A binder for this site has to satisfy several kinds of chemistry at once. The target, ribonuclease P protein component 4 from the TACK group of archaea, presents a helical face crowded with charged side chains, a patch of aliphatic and aromatic residues, and a basic tail. Covering such a surface means burying its oily parts without stranding a charge away from water.

The target sequence: MRSAVATVARERIDLLLNQAEEVLPKSRELSKRYVGLARKISKRTKVRIPREKKHYLCKKCGQPLLGKNARIRLRSPNSRIIISCLACGAIRRYPYRKRV

The starting antibody Fv: VH: DVQLQESGPSLVKPSQTLSLTCSVTGDSNYIEDWSWIRKFPGNRLEYMGYVSLPGETYYNPSLKSRISITRDTSKNQYYLDLNSVTTEDTATYYCANYRLNYWGQGTLVTVSA VL: DIVLTQSPATLSVTPGNSVSLSCRASQSVSNRLHWYQQKSHESPRLLIKFATLRASGIPSRFSGSGSGTDFTLSINSVETEDFGMYFCQQSNSRNFTFGGGTKLEIK

Folding the sequences together gives this model.
């Protein structure tokens, strides 16, 4: 059974993604490298990146969308959230509701 | 940094709806999912659920038929509605981010006739 | 639900001594086990994330170990500000669960 390999891979992915977030204020390039390593492990072992982490990573460059690494703006006519990755310029759009 | 503050009534009658607001201030330019947690008398903590940035929710199955978590991103406010409360819902209610590293101060809600 | 069992329920210690708090999961949670401190009249404070990583601003006397089902929080040379409740929490499922807590009190 490959569960021991999958367990080690998942733990390494979790630690690398945490380190990417921790190092981000000091070095965007080191942060990107940690995400890159986590993605390589994920691909090689077929262990998925946690679904809850995917919302916090830039789809294009992989940088964490935290703090000064992202800009969030609201576009009121269309009820859209606009997220810009300040590392590579990629843009994501989400719908939002003012209240349910 | 980020600051969270719960607000709402401190006393709710059985069968009514408990409604709380979480207000988020400070450097809150993050993409965040927001959670509600409660602490019962006797120090038992229960995760209630979260609402994501686009508005998707997850609810603790024990509360699924009674709970609603919503957000108004333009106001940086997040809401808890818990229907049909009983005295067993008496607890201190906290809002927090999904990572649970930012917590509000908590608000005690007593359910009593 | 994944049940987290903390032991002991209460731990009395003289300041300056070292202690270990146990958390055992009913099934594997990998390294997705986190530790919190809660003092009287305060909100929970994250101490350790992913079993072993100290959160920002947490003193080095706090450390965590374990993986799978058995986890330990260690406090080297307990200080008077360390007394209070300690909880473990798992994030291996979206239905996060907490342990029942360990009360750390002065001997």
């Amino acid at each position: 059974m490959r569960s021991a390999v999958a367990t080690v891979a998942r733990e390494r992915i979790d630690l690398l993604l945490n380190q990417a977030e921790e190092v981000l204020p000091k070095s965007r390039e080191l942060s990107k490298r940690y995400v890159g390593l986590a993605r390589k492990i994920s691909k090689r072992t077929k262990v998925r990146i946690p679904r809850e982490k995917k919302h916090y990573l830039c789809k294009k460059c992989g940088q964490p969308l935290l703090g000064k690494n992202a800009r969030i703006r609201l576009r009121s006519p269309n009820s859209r959230i606009i997220i810009s990755c300040l590392a590579c310029g990629a843009i994501r759009r989400y719908p939002y509701r003012k209240r349910v | 940094d980020v600051q969270l503050q719960e607000s709402g009534p401190s006393l709710v009658k059985p069968s009514q709806t408990l409604s709380l607001t979480c207000s988020v201030t400070g450097d809150s330019n993050y993409i965040e999912d927001w959670s509600w947690i409660r602490k019962f008398p006797g120090n038992r903590l229960e995760y209630m659920g979260y609402v994501s940035l686009p508005g998707e929710t997850y609810y603790n199955p024990s509360l699924k038929s009674r709970i609603s978590i919503t957000r108004d991103t333009s106001k940086n406010q997040y809401y808890l509605d818990l229907n049909s409360v009983t005295t067993e819902d008496t607890a201190t209610y906290y809002c927090a981010n999904y990572r649970l590293n930012y917590w509000g101060q908590g608000t005690l809600v007593t359910v009593s006739a | 639900d994944i049940v987290l069992t903390q032991s002991p329920a209460t731990l009395s210690v003289t300041p300056g001594n070292s202690v270990s708090l146990s958390c055992r999961a009913s099934q594997s949670v990998s390294n997705r086990l986190h530790w919190y401190q809660q003092k009287s009249h305060e909100s929970p404070r994250l101490l350790i994330k992913f079993a072993t990583l100290r959160a920002s601003g947490i003193p080095s006397r706090f450390s965590g170990s374990g993986s799978g089902t058995d986890f330990t929080l260690s406090i080297n040379s307990v200080e008077t500000e360390d007394f209070g409740m300690y909880f473990c929490q798992q994030s291996n499922s979206r239905n996060f669960t907490f342990g029942g807590g360990t009360k750390l009190e002065i001997k």

All structures and binding effects here are computed predictions, and none has been measured. Residues are numbered sequentially along each chain, not by an antibody convention. Each variant is compared with the baseline, the best design up to that point.

## Variant 1: light-chain 31

Light-chain N31→I is predicted to be beneficial. In CDR-L1, the asparagine lies against the target's E11 and hydrogen bonds to its backbone. Isoleucine gives up that bond, and light-chain S67 loses its own to E11, but the new side chain touches both E11 and L15. Covering the leucine is apparently worth more than the lost polar contacts. This becomes the baseline.

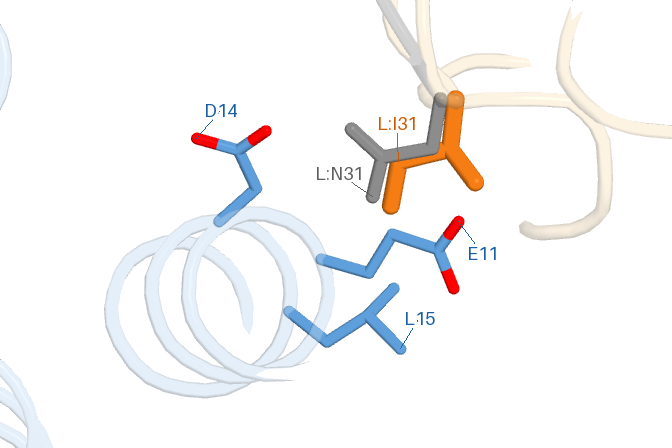
Light-chain N31→I, with the old side chain in gray, the new one in orange and the target's E11, D14 and L15 in blue. Dashes in these pictures mark polar contacts in a single prediction; the text counts only contacts that most of the models share.

## Variant 2: heavy-chain 54 and 99, light-chain 32

Heavy-chain P54→W/R99→K with light-chain R32→Y is also predicted to be beneficial. In CDR-H2, a proline that only grazes the target's Y94 becomes a tryptophan lying against H55, Y56 and Y94. In CDR-H3, lysine preserves the salt bridge to the target's E21.

Light-chain R32 pairs with the target's D14 but sits near the like charge of R10. Tyrosine removes that conflict, rests against all of R10, E11 and D14, and hydrogen bonds to D14 and the backbone of R10 and E11. The changes cannot be credited separately, and all are carried forward.

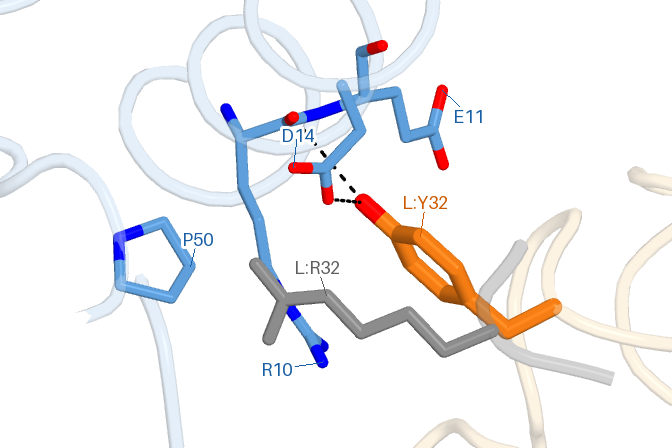
Light-chain R32→Y beside the target's R10, E11 and D14.

## Variant 3: heavy-chain 99, light-chain 31

Combining heavy-chain K99→Y with light-chain I31→H is predicted to be strongly deleterious. Tyrosine cannot replace the lysine's salt bridge to the target's E21, and histidine is a more polar partner for L15 than isoleucine. Either could matter, but the modelled complex is too uncertain to show the new contacts. The baseline stands.

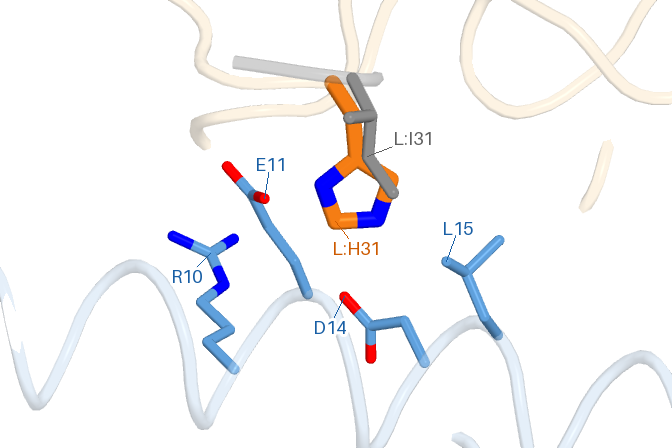
Light-chain I31→H with the target's R10, E11, D14 and L15.

## Variant 4: heavy-chain 31 and 54

Heavy-chain I31→F/W54→P comes out neutral in the prediction and is not kept. In CDR-H1, phenylalanine retains the isoleucine's contacts with the target's Y56, I72 and I83, adds L65 and makes a backbone hydrogen bond to Y56. Proline, meanwhile, gives up nearly all of the tryptophan's contact. A gain may be offsetting a loss, or neither may matter much.

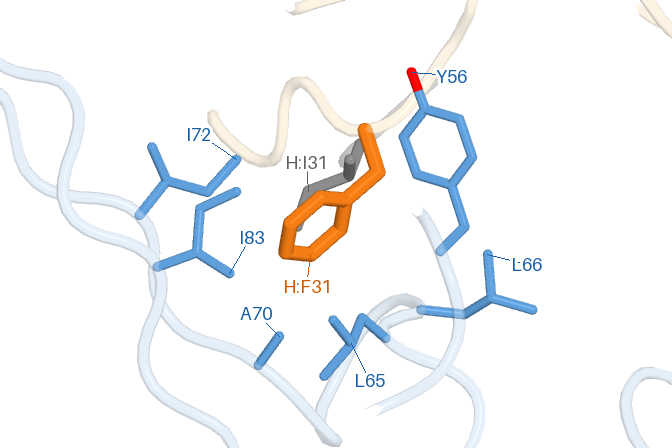
Heavy-chain I31→F among the target's Y56, L65, I72 and I83.

## Variant 5: heavy-chain 54, light-chain 31

The predicted effect of heavy-chain W54→F with light-chain I31→P is strongly deleterious, so both are dropped. Phenylalanine still meets the target's H55 and Y94, exchanging Y56 for I83. Proline loses the target's L15, and neighboring light-chain S30 loses a hydrogen bond to E11. Since the previous variant tolerates a more drastic change at heavy-chain 54, the light-chain proline is the likelier cause.

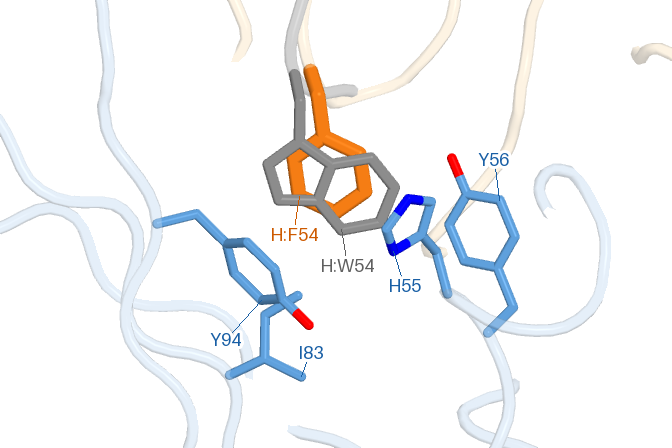
Heavy-chain W54→F near the target's H55, Y56, I83 and Y94.

## Variant 6: heavy-chain 32

On its own, heavy-chain E32→Y is predicted to be neutral. The CDR-H1 glutamate only brushes the target's Y56, whereas tyrosine lies against Y56, L65 and I72 and hydrogen bonds to the L65 backbone. Heavy-chain I31 loses Y56, however, so the ring may partly be taking over surface already covered. The baseline keeps glutamate.

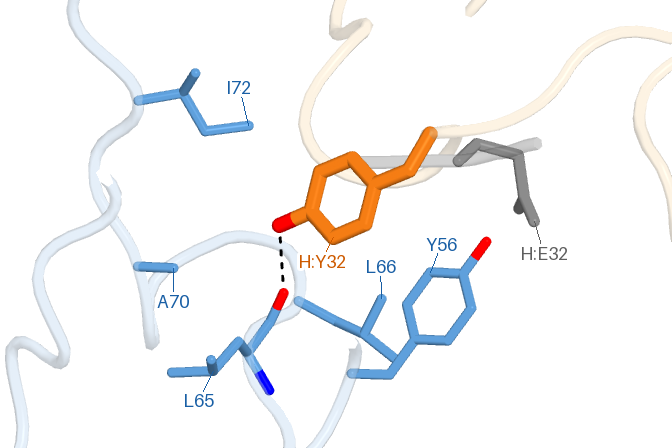
Heavy-chain E32→Y beside the target's Y56, L65 and I72.

## Variant 7: heavy-chain 27 and 29, light-chain 32

Heavy-chain D27→E/N29→T together with light-chain Y32→S is predicted to be deleterious. The CDR-H1 shifts are small: glutamate settles against the target's G67, and threonine loses the asparagine's faint contacts. Serine, though, keeps only a trace of contact with the target's D14. Losing the tyrosine's ring and hydrogen bonds is the most plausible cost. None of these changes is retained.

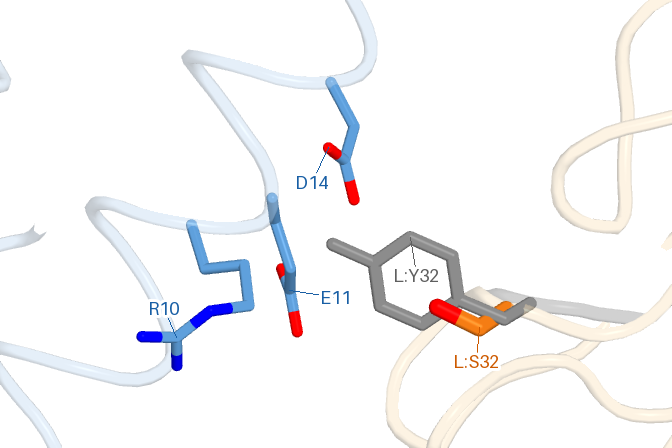
Light-chain Y32→S opposite the target's R10, E11 and D14.

## Variant 8: heavy-chain 32 and 99, light-chain 31

For heavy-chain E32→G/K99→R with light-chain I31→N, the prediction is strongly deleterious. Glycine, like glutamate, hardly meets the target's Y56, although it may loosen the loop. Arginine keeps the bridge to the target's E21 and adds contact with N18. Asparagine lets go of the target's L15, as does light-chain F50. Uncovering that leucine would fit variant 1, but it is not isolated here. The baseline is unchanged.

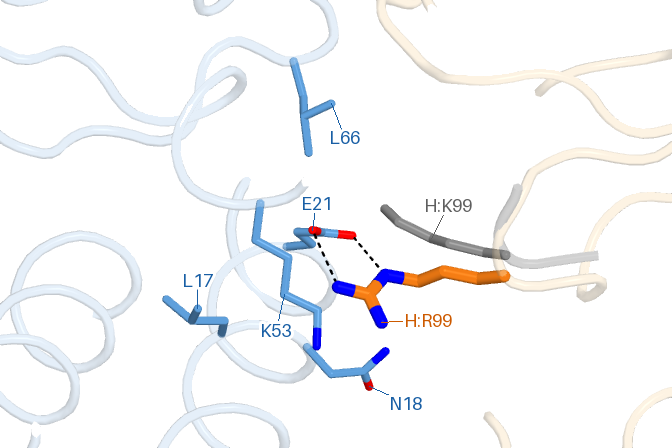
Heavy-chain K99→R near the target's N18, E21 and K53.

## Variant 9: heavy-chain 54, light-chain 31

Heavy-chain W54→T paired with light-chain I31→N is predicted to be strongly deleterious and is set aside. Threonine holds the target's Y94 but loses H55 and Y56, with heavy-chain L53 picking up H55. The asparagine again touches the target's E11 without reaching L15. Both changes shed nonpolar contact, and both may contribute.

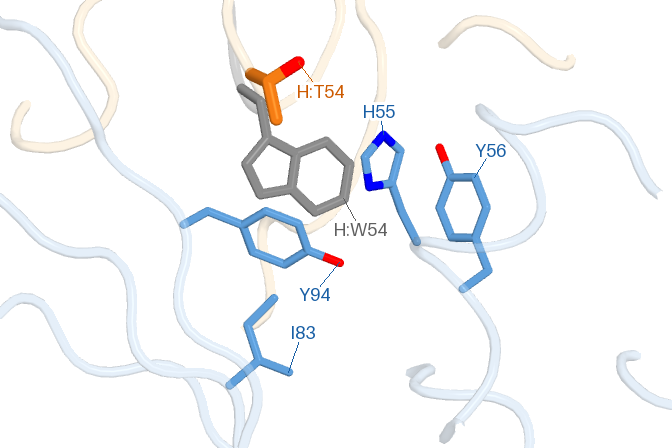
Heavy-chain W54→T with the target's H55, Y56 and Y94.

## Variant 10: heavy-chain 31, light-chain 30

A deleterious effect is predicted for heavy-chain I31→T with light-chain S30→R. The smaller, more polar threonine keeps the target's Y56 and I72 but loses I83. Arginine forfeits the serine's hydrogen bond to the target's E11 and ends up near R2, another positive charge. An acid within reach evidently does not guarantee a salt bridge. Neither change is kept.

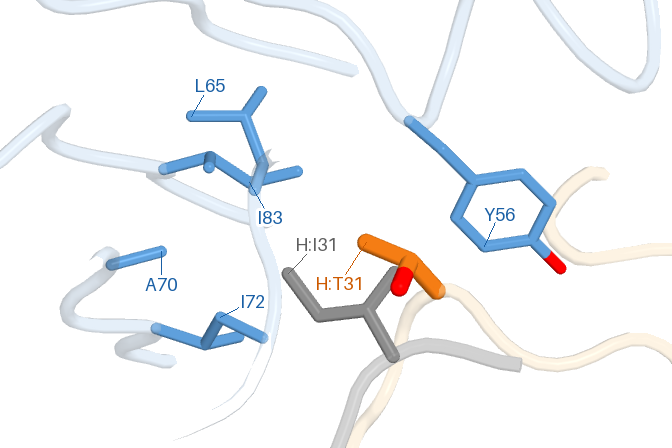
Heavy-chain I31→T facing the target's Y56, I72 and I83.

## Variant 11: heavy-chain 53

Heavy-chain L53→F is predicted to be neutral. This CDR-H2 side chain moves from the target's I72 to I81 and I83. Trading one hydrophobic contact for a similar one seems to gain little, and leucine stays.

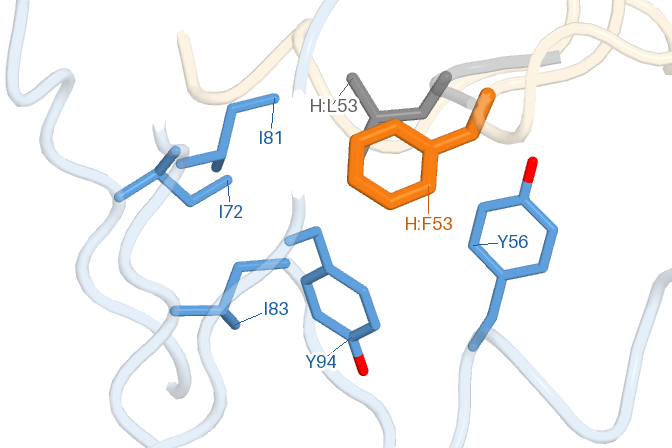
Heavy-chain L53→F among the target's I72, I81 and I83.

## Variant 12: heavy-chain 52 and 55

The pair heavy-chain S52→F/G55→P is predicted to be beneficial. Serine has no lasting contact, while phenylalanine lies against the target's E52, whose methylene groups can support a ring. Proline skims the target's P95 where glycine skims V100, so any contribution may come from stiffening CDR-H2. Heavy-chain T70 also gains a hydrogen bond to the target's R99. The pair enters the baseline, with the credit undivided.

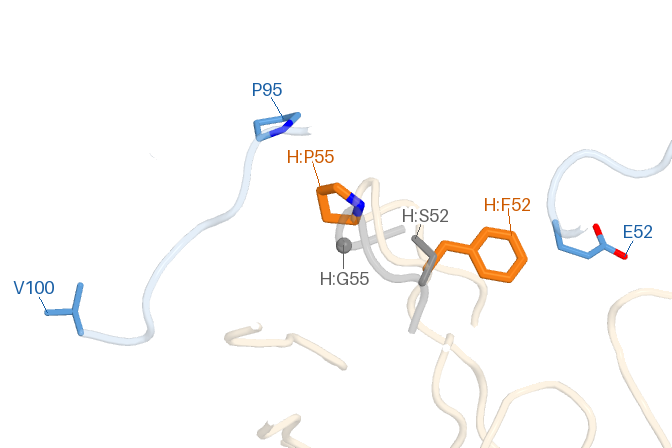
Heavy-chain S52→F/G55→P with the target's E52, P95 and V100.

## Variant 13: position 53 in both chains

Making L53→F in both the heavy chain and the light chain is predicted to be neutral. The heavy-chain ring keeps the target's Y56 and exchanges I81 for H55, I83 and Y94, while the CDR-L2 ring firms up a faint contact with L15. Heavy-chain D33 and W54 lose their packing against Y56, suggesting that contact is largely redistributed. Both leucines remain.

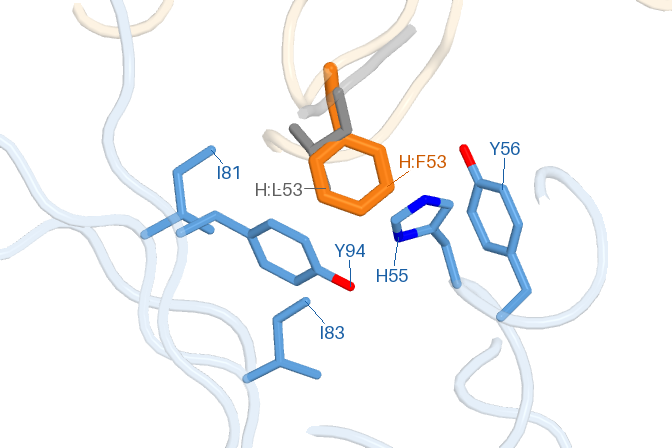
Heavy-chain L53→F beside the target's H55, Y56, I83 and Y94.

## Variant 14: heavy-chain 101

The prediction for heavy-chain N101→T is neutral. Neither side chain at this CDR-H3 position makes lasting contact with the target, so little effect is to be expected. The baseline keeps asparagine.

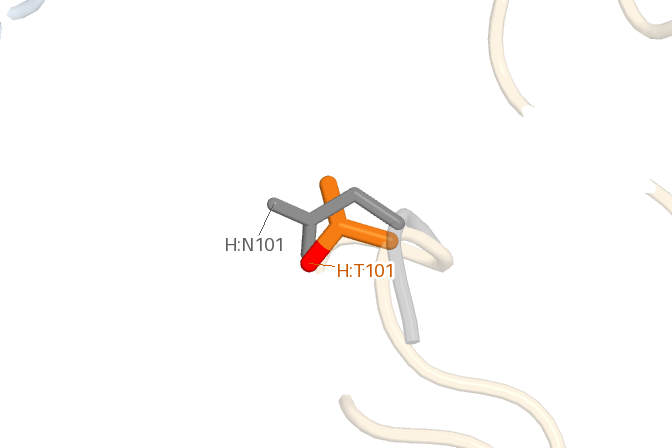
Heavy-chain N101→T, with no target residue close enough to be drawn.

## Variant 15: heavy-chain 31 and 55

Heavy-chain I31→L/P55→R is predicted to be neutral and is not adopted. Leucine covers the target's Y56, I72 and I83 as isoleucine does, and adds L65. Arginine replaces the proline's slight contact with a positive charge near the target's R97. These effects may cancel, or both may be small.

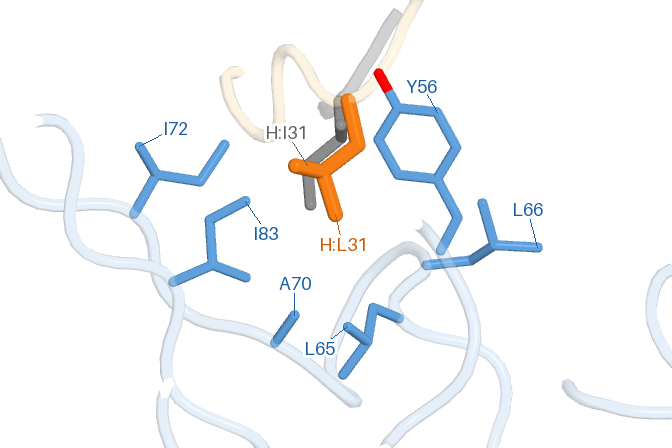
Heavy-chain I31→L among the target's Y56, L65, I72 and I83.

## Variant 16: heavy-chain 53, light-chain 49

Together, heavy-chain L53→A and light-chain K49→V are predicted to be deleterious. Alanine loses the target's I81 and scarcely reaches Y56. In the light-chain framework, valine cannot reproduce the lysine's hydrogen bond to the target's N18 or its salt bridge to E22. Either loss could explain the result, and the baseline holds.

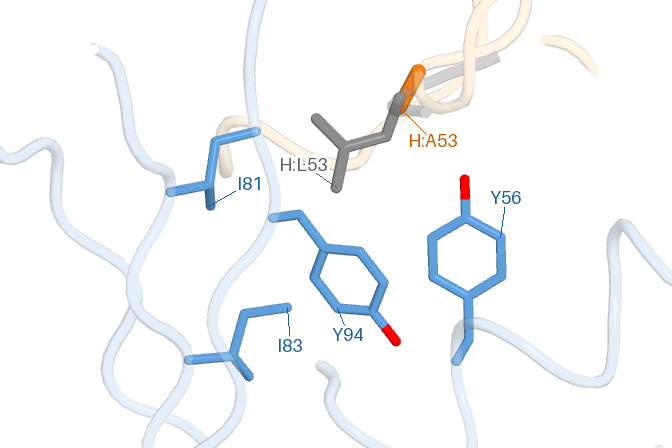
Heavy-chain L53→A near the target's Y56 and I81.

## Variant 17: heavy-chain 54, light-chain 92

Heavy-chain W54→E with light-chain N92→G is predicted to be deleterious. Of the tryptophan's partners on the target, E52, H55, Y56 and Y94, glutamate retains only Y94. In CDR-L3, glycine loses the asparagine's hydrogen bonds to the target's R10. The cost cannot be assigned to either alone, and both are discarded.

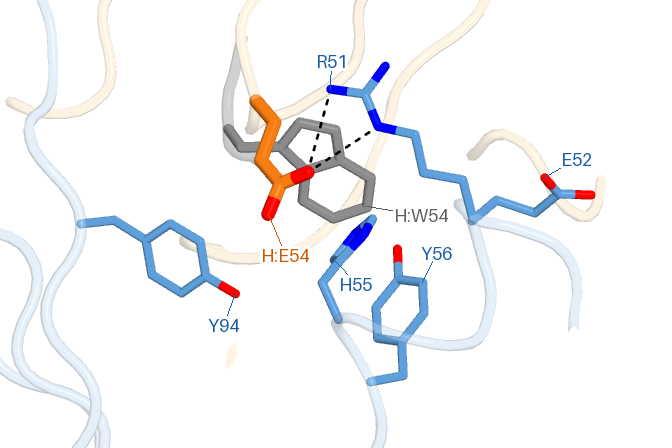
Heavy-chain W54→E with the target's E52, H55, Y56 and Y94.

## What this target wants

The best design overall is variant 12, which is predicted to be a large improvement on the start and has a confidently modelled interface. It carries heavy-chain S52→F/P54→W/G55→P/R99→K and light-chain N31→I/R32→Y.

Its sequence: VH: DVQLQESGPSLVKPSQTLSLTCSVTGDSNYIEDWSWIRKFPGNRLEYMGYVFLWPETYYNPSLKSRISITRDTSKNQYYLDLNSVTTEDTATYYCANYKLNYWGQGTLVTVSA VL: DIVLTQSPATLSVTPGNSVSLSCRASQSVSIYLHWYQQKSHESPRLLIKFATLRASGIPSRFSGSGSGTDFTLSINSVETEDFGMYFCQQSNSRNFTFGGGTKLEIK

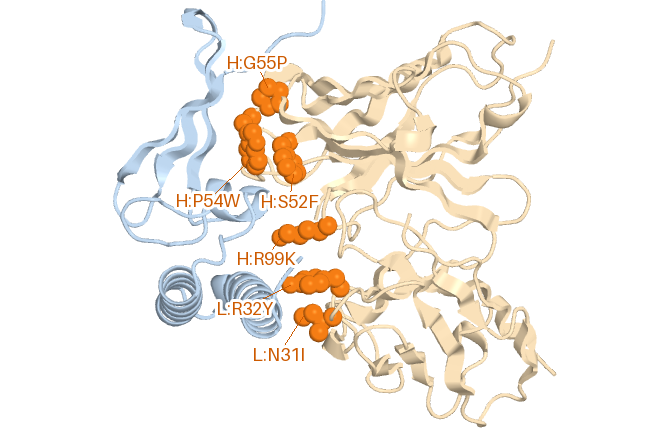
The final complex, with the target in pale blue, the binder in pale orange and side chains that differ from the start as orange spheres.

On the charged helix, the predictions favor a hydrophobic side chain at light-chain 31 that reaches the target's L15. Isoleucine there is the only gain shown by a single change, and every variant replacing it fares much worse, though always alongside other changes. Around it, they favor light-chain Y32 across the target's R10, E11 and D14, with light-chain S30 and N92 as hydrogen-bond partners. Positive charges sit well opposite the target's acids: light-chain K49 at E22 and heavy-chain K99 at E21.

On the hydrophobic patch, the predictions favor sizeable nonpolar residues at heavy-chain 31 and 53, against the target's Y56, I72, I81 and I83, although extra bulk brings no clear gain. Aromatic heavy-chain F52 and W54 cover the stretch from the target's E52 to Y56 and nearby Y94, but neither is tested alone, and one variant drops the tryptophan without net cost. At the rim, heavy-chain E56 and D81 pair with the target's R51 and R99.

The predictions argue against uncovering L15, putting small or polar residues at the hydrophobic positions, removing polar partners from the helix, and placing arginine near the basic residues at its start. Added contact seems worth little when it only takes over surface that a neighbor already covers.